A phenylalanine on a loop, near a helix bearing both oily and charged side chains, marks this site on a DUF7660 family protein from an unclassified Bartonella. The binder is a helical miniprotein of 94 residues. Every structure and effect described here comes from a computer model's assessment of the interface, and none is measured.

Target sequence: MEIKTHQDFCKKLYELGDEFVLAKEQLAEKLKTNAWVDEASGWVNFDVQSFLHAIARYIEDMAQLTEENAVFPQNVIKNIDDIDWQRFYQFIVAGKGYE

Starting binder: SEEVEEAIDAELGEVEAEAEDPEEFREFREAVRRRLRRFAVEYKKAIAEGDPLEQEIAFDVAFFSLLRLNRRYPKRYVKAALYALYRLQGALLQ

Folding the sequences together gives this model.
Amino acid sequence: MEIKTHQDFCKKLYELGDEFVLAKEQLAEKLKTNAWVDEASGWVNFDVQSFLHAIARYIEDMAQLTEENAVFPQNVIKNIDDIDWQRFYQFIVAGKGYE
Amino acid sequence: SEEVEEAIDAELGEVEAEAEDPEEFREFREAVRRRLRRFAVEYKKAIAEGDPLEQEIAFDVAFFSLLRLNRRYPKRYVKAALYALYRLQGALLQ
């Protein structure tokens, strides 16, 4: 599904949050049962600090990739600053305290 | 899981044979395995849901996650891991 509207984006946010709850439950169960056998959820960042810092690192890594230093030139991301970073930050900050 | 191990074996085998530090390579191989397993979980889910956007996101996250290993490991190791990612992607699409 392409994300084109605020409705699409909000739906994805709710889905991601629900997935996180399941991932936390799965992690807790695995710790009780010595279950390092399977990384079933895809989640590795289970607190706000780790989650926010991982997003920042991912963005930095994407922004540093150029055609000159890419192993595969097709992975170079163009126009990363077309994103409204200020508005994106506003949404993140709202998440800090909005009920 | 079998697809992940097959991709690793196929692409990292030659580099492993030439590794000067076997313990370093073992740590690298485990780091690659964890990242490819996470990719496989997300990619299989996106395929099952028929969601090309989620397929693309899963691949890109895995790609940069592996590329970041170049901060600690030789570029030659990381290049092989990226080939393993492409091989795994192809296997999962079948």
């Amino acid at each position: 599904m392409e994300i084109k509207t605020h409705q699409d984006f909000c739906k994805k946010l709710y889905e991601l949050g629900d997935e996180f709850v399941l991932a936390k439950e799965q992690l807790a169960e695995k710790l009780k049962t010595n279950a390092w056998v399977d990384e079933a959820s895809g989640w590795v960042n289970f607190d706000v600090q780790s989650f926010l810092h991982a997003i920042a690192r991912y963005i930095e890594d994407m922004a540093q990739l150029t055609e000159e230093n890419a192993v595969f030139p097709q992975n170079v991301i163009k126009n990363i600053d077309d994103i409204d970073w200020q508005r994106f930050y506003q949404f993140i900050v709202a998440g800090k305290g909005y009920e | 899981s079998e697809e992940v191990e097959e991709a690793i074996d196929a692409e990292l085998g030659e580099v492993e044979a030439e590794a000067e530090d076997p313990e370093e390579f073992r740590e690298f191989r485990e780091a690659v395995r964890r990242r490819l397993r996470r990719f496989a979980v997300e990619y299989k889910k996106a395929i099952a849901e028929g969601d090309p956007l989620e397929q693309e996101i899963a691949f890109d996250v895995a790609f940069f996650s592996l590329l970041r290993l170049n901060r600690r490991y030789p570029k030659r190791y990381v290049k092989a891991a990226l080939y393993a990612l492409y091989r795994l992607q192809g296997a999962l699409l079948q």

Each round makes substitutions in the incumbent, the best binder so far, and is judged against it.

What does R37L/F64M do to the starting binder?

Predicted binding is about the same. On helix 2, L37 rests against target D38 where the arginine formed a salt bridge, and binder R33 takes over that pairing. On helix 3, M64 covers the same target patch as the phenylalanine: Y58, D61, M62 and L65. These replacements probably preserve the original roles. The starting binder stays.

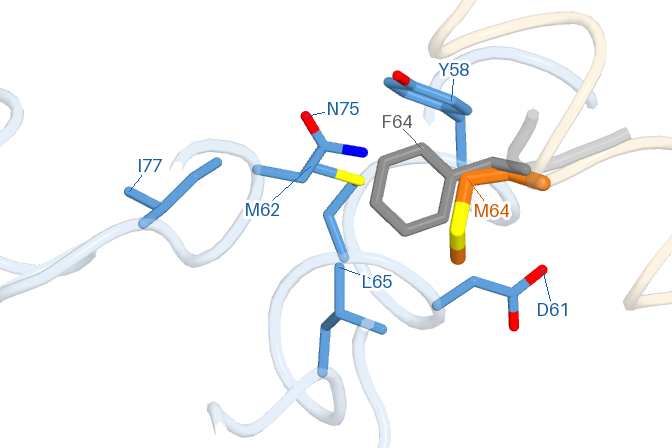
F64M near target Y58, D61, M62 and L65, with the old side chain gray, the new one orange and target residues blue. Each close-up shows one of several predicted models, with close polar atoms joined by dashes; a bond that most other predictions lack is treated as absent in the text.

How does L82M fare on helix 4?

The model sees no real difference, and the incumbent stands. The leucine lies against target V71 and F72, the loop phenylalanine, whereas the methionine finds no stable partner. Binder F63 and Y83 also lose hold of F72. The unchanged outcome is hard to explain from these losses.

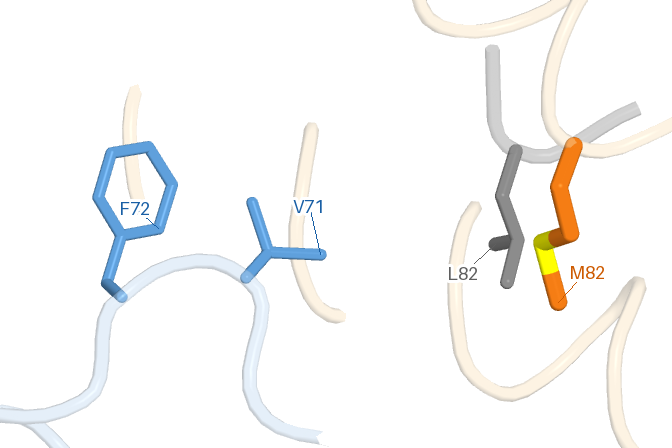
L82M beside target V71 and F72.

What happens with R34F/R38V/R68Y?

This variant comes out far behind in the prediction. In the incumbent, R34 has no lasting contact, R38 leans on target V44, and R68 forms a salt bridge with target D61. The model cannot place the variant with confidence, so there are no new contacts to read and no single substitution to blame.

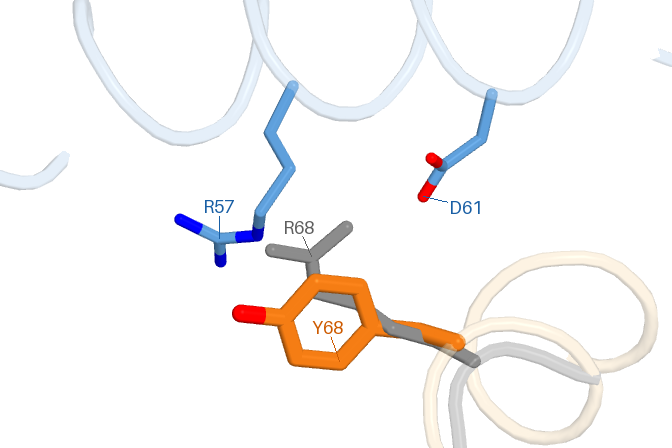
R68Y with target R57 and D61.

And L53F/L67F/Q89R?

The modelled interface improves, and all three substitutions are carried forward. On helix 3, F53 lies against target M1 and E2, where the leucine met M1 and I3. F67 settles onto target L65, which the leucine only grazed. Position 89 stays clear of the target, and binder D51 loses its salt bridge to target K12. The larger rings plausibly cover more nonpolar surface, though this round cannot divide the credit.

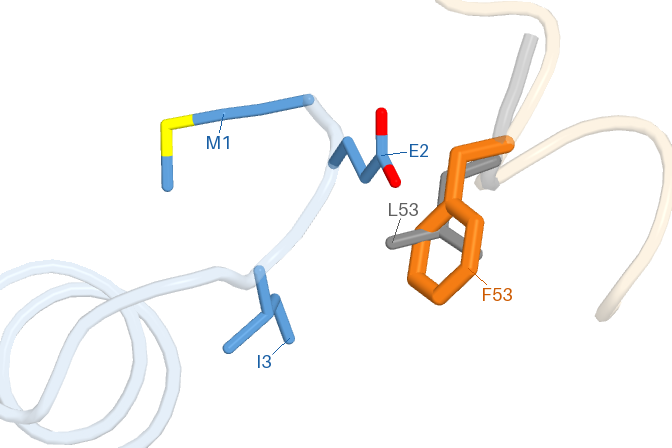
L53F beside target M1, E2 and I3.

Where does R38F/R68G/Y86K leave the design?

It comes out level in the prediction, so the incumbent remains. F38 rests on target G42 instead of V44. K86 still touches target F72 but lacks the tyrosine's hydrogen bond to N75. G68 gives up the salt bridge to target D61, but also removes a positive charge from beside target R57. Binder R71 now pairs with target E60 and D61, which may compensate.

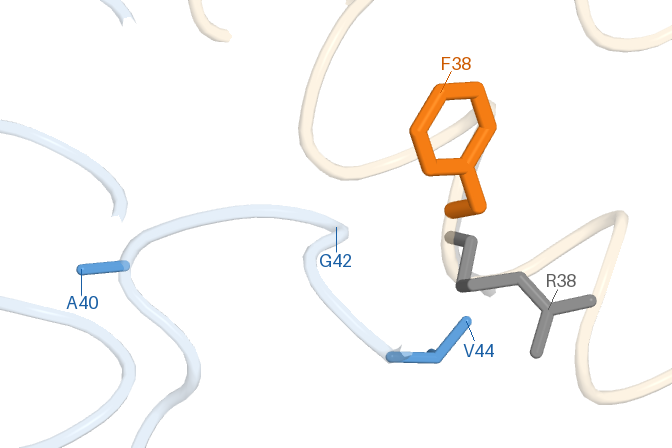
R38F near target A40, G42 and V44.

What comes of F53L/F63K/F64L, all on helix 3?

Predicted affinity decreases. L53 touches target I3 in place of M1 and E2, and K63 loses the phenylalanine's contact with target N75. L64 keeps the same partners as the ring it replaces. Binder D51 regains target K12, while binder Y86 loses its hydrogen bond. Less aromatic surface, or a charge among oily neighbours, could be responsible.

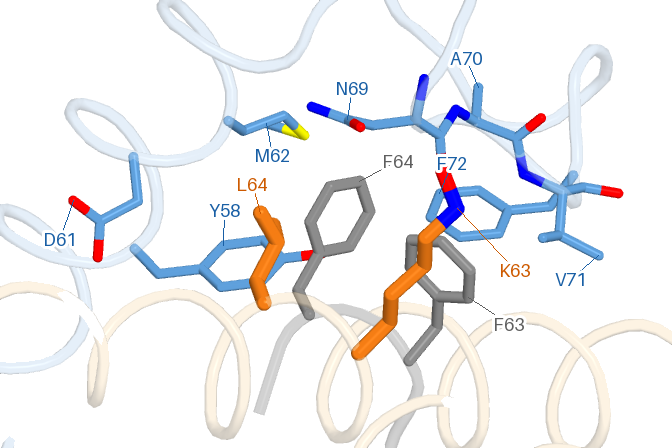
F64L and F63K with target Y58, D61, M62 and F72.

How does L82M/Y86Q compare?

It comes out ahead in the prediction and becomes the incumbent. M82 reaches target V71 and F72, where the leucine in this background touches only V71. Q86 stays on F72 but drops the hydrogen bond to target N75, which binder D60 now supplies. Binder F59 also meets F72, and binder F67 reaches target N69. Since L82M alone was neutral earlier, the gain may depend on Q86 or on the substitutions adopted since.

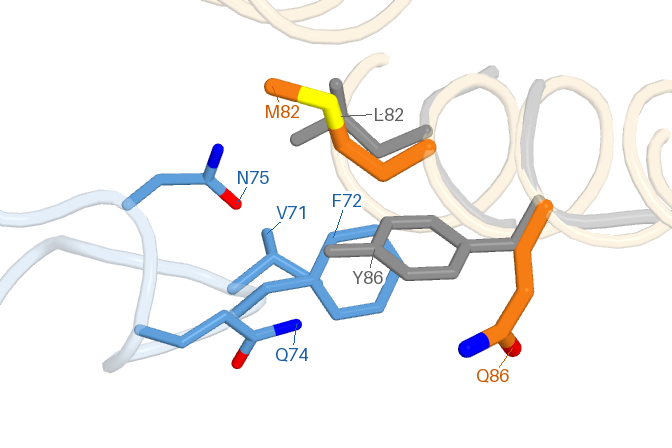
L82M and Y86Q near target V71, F72 and N75.

What about R38Y by itself?

Predicted binding is weaker. The tyrosine keeps the arginine's contacts with target G42 and V44 and even adds a hydrogen bond to the G42 backbone, so the contacts do not account for the decline. Positive charge may help near the target's acidic D38 and E39, although phenylalanine was tolerated here in combination.

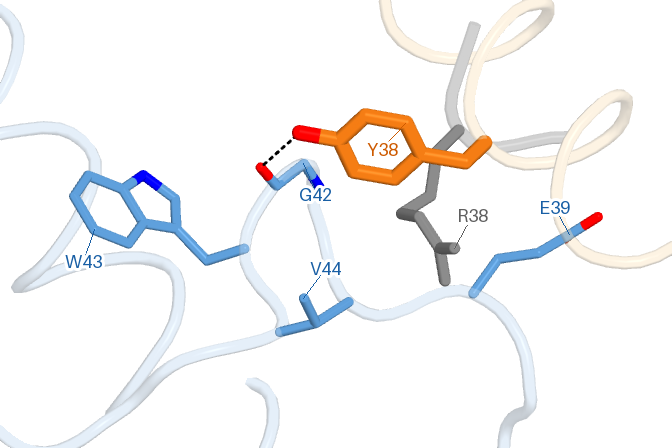
R38Y among target E39, G42, W43 and V44.

What is the effect of R37E/E42Q/F53I?

The modelled interface deteriorates. E37 replaces a salt bridge to target D38 with an acid brushing target E39, a likely source of repulsion. Q42 removes a negative charge near target E19, yet binder K45 loses its salt bridge to that residue. I53 keeps the contacts with target M1 and E2. The charge reversal is a reasonable suspect, but it is not tested alone.

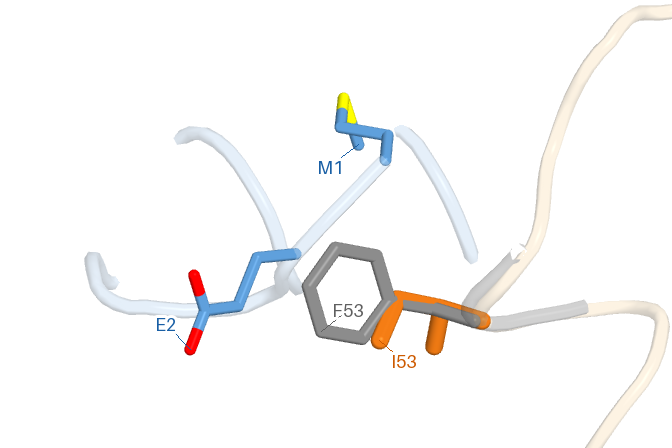
F53I beside target M1 and E2.

What does D60S change?

Predicted affinity holds steady, and the incumbent keeps its place. The aspartate on helix 3 forms a hydrogen bond with target N75, whereas the serine forms one with target Y58. Either small polar side chain can apparently find a partner here.

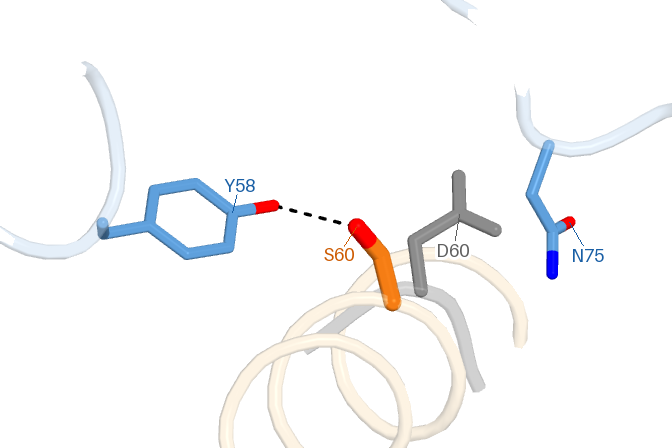
D60S with target Y58 and N75.

How does the model respond to N70R?

Predicted affinity increases, and R70 is carried forward. The asparagine on helix 3 has no persistent contact, but the arginine makes a salt bridge with target D61 and a hydrogen bond with target Q64. Its length and positive charge seem well matched to this polar edge of the target helix.

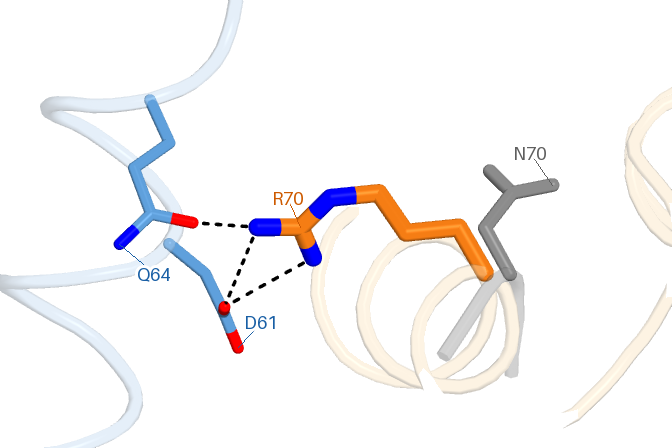
N70R with target D61 and Q64.

What follows from D60A/F64T?

The binder is far less likely to bind, by the model. A60 cannot form the hydrogen bond to target N75. T64 retains target Y58, D61 and M62 but no longer reaches L65, and binder M82 slips off target F72. A short, polar threonine probably fills this patch poorly compared with phenylalanine or methionine, though the lost hydrogen bond may contribute.

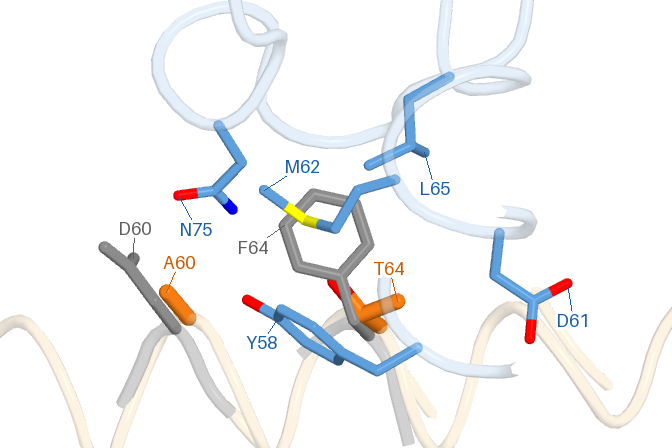
F64T and D60A near target Y58, D61, M62, L65 and N75.

And F67I/M82F?

Predicted binding is much weaker. Binder F67 spans target D61, Q64, L65 and N69, while the isoleucine keeps only L65. F82 touches target V71 and F72 just as the methionine does. Binder R70 loses its bonds to D61 and Q64, and binder D60 its bond to N75, suggesting a disturbance along helix 3.

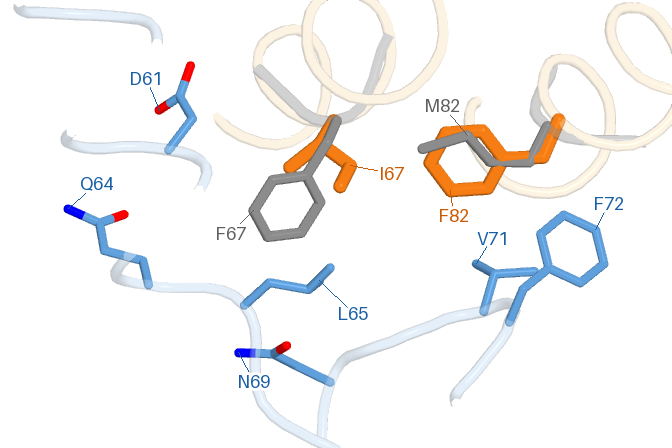
F67I and M82F with target D61, Q64, L65, N69, V71 and F72.

What does F67L do alone?

The modelled interface deteriorates sharply. Leucine only skims target L65 and gives up the ring's other partners. Salt bridges from binder R70 to target D61 and from binder R37 to target E39 vanish too. This single substitution shows that the incumbent depends on F67, probably because the broad ring both covers the surface and steadies its neighbours.

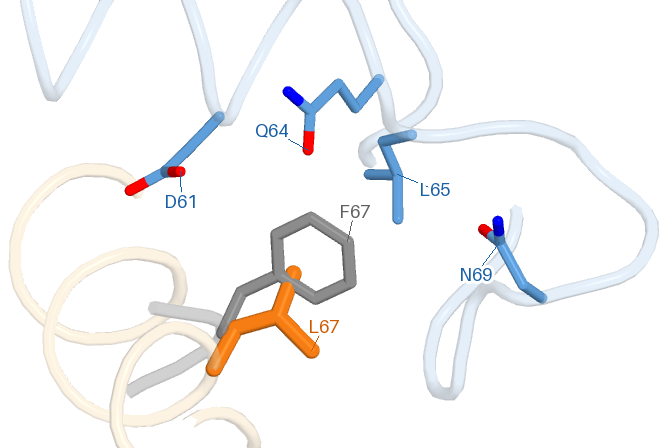
F67L beside target D61, Q64, L65 and N69.

How does E30I/E54L turn out?

The pair falls behind in the prediction. Position 30 on helix 2 makes no regular contact in either form. On helix 3, E54 forms a salt bridge with target K12, which the leucine hardly reaches. Losing that charge pair is the likelier cause, although an indirect effect of I30 remains possible.

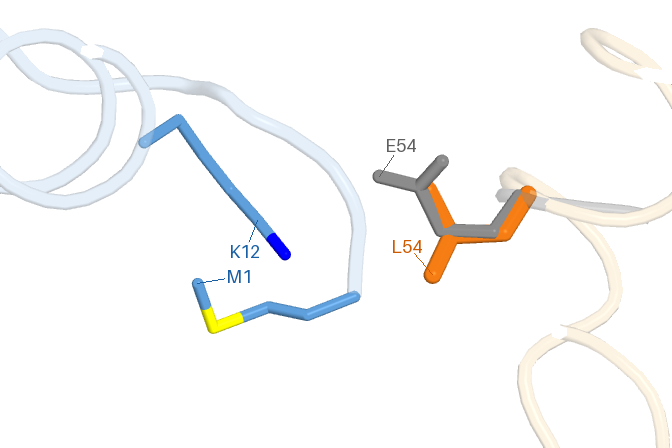
E54L near target M1 and K12.

What is the result of A10E/Y43F?

Predicted binding is essentially unchanged, so the incumbent stays. Neither position 10 on helix 1 nor position 43 on helix 2 engages the target before or after, which fits the outcome.

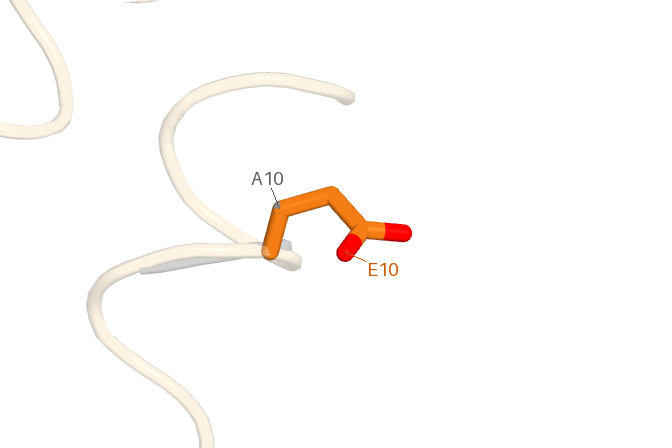
A10E, with no target residue close enough to be drawn.

Which design is best overall?

It is the binder carrying L53F/L67F/N70R/L82M/Y86Q/Q89R. It comes out far ahead of the start in the prediction, with a confidently modelled interface.

Final binder: SEEVEEAIDAELGEVEAEAEDPEEFREFREAVRRRLRRFAVEYKKAIAEGDPFEQEIAFDVAFFSLFRLRRRYPKRYVKAAMYALQRLRGALLQ

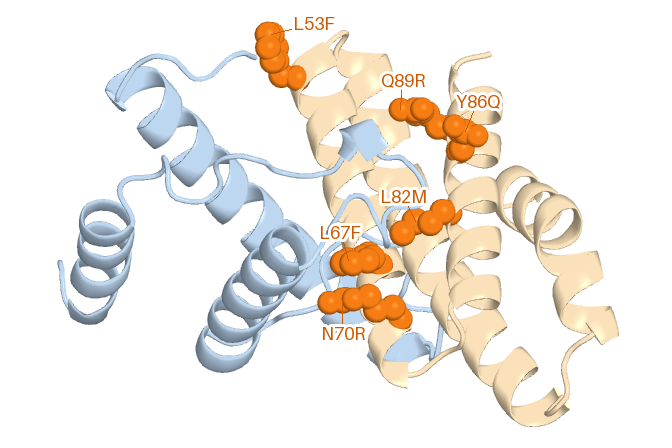
The whole final complex, with the target pale blue, the binder pale orange and side chains that differ from the start as orange spheres.

What does this target want from a binder?

The predictions favor large nonpolar side chains on binder helix 3 against the target helix from Y58 to L65. Phenylalanine at 67 has the clearest support, and position 64 takes phenylalanine or methionine. Binder F59, F63, M82, Y83 and Q86 gather around target F72, while binder F53 covers target M1, although their individual contributions are unresolved.

Around this core, the model favors arginine at 70 for target D61 and Q64, and a small hydrogen-bonding residue at 60. The best design also keeps binder E54 opposite target K12, K45 opposite E19, and arginines at 37 and 38 by the acidic loop.

The predictions argue against leucine at 67 and tyrosine at 38. Less certainly, because they appear only in combinations, they disfavor isoleucine at 67, threonine at 64, lysine at 63, an acid at 37 and loss of the acid at 54.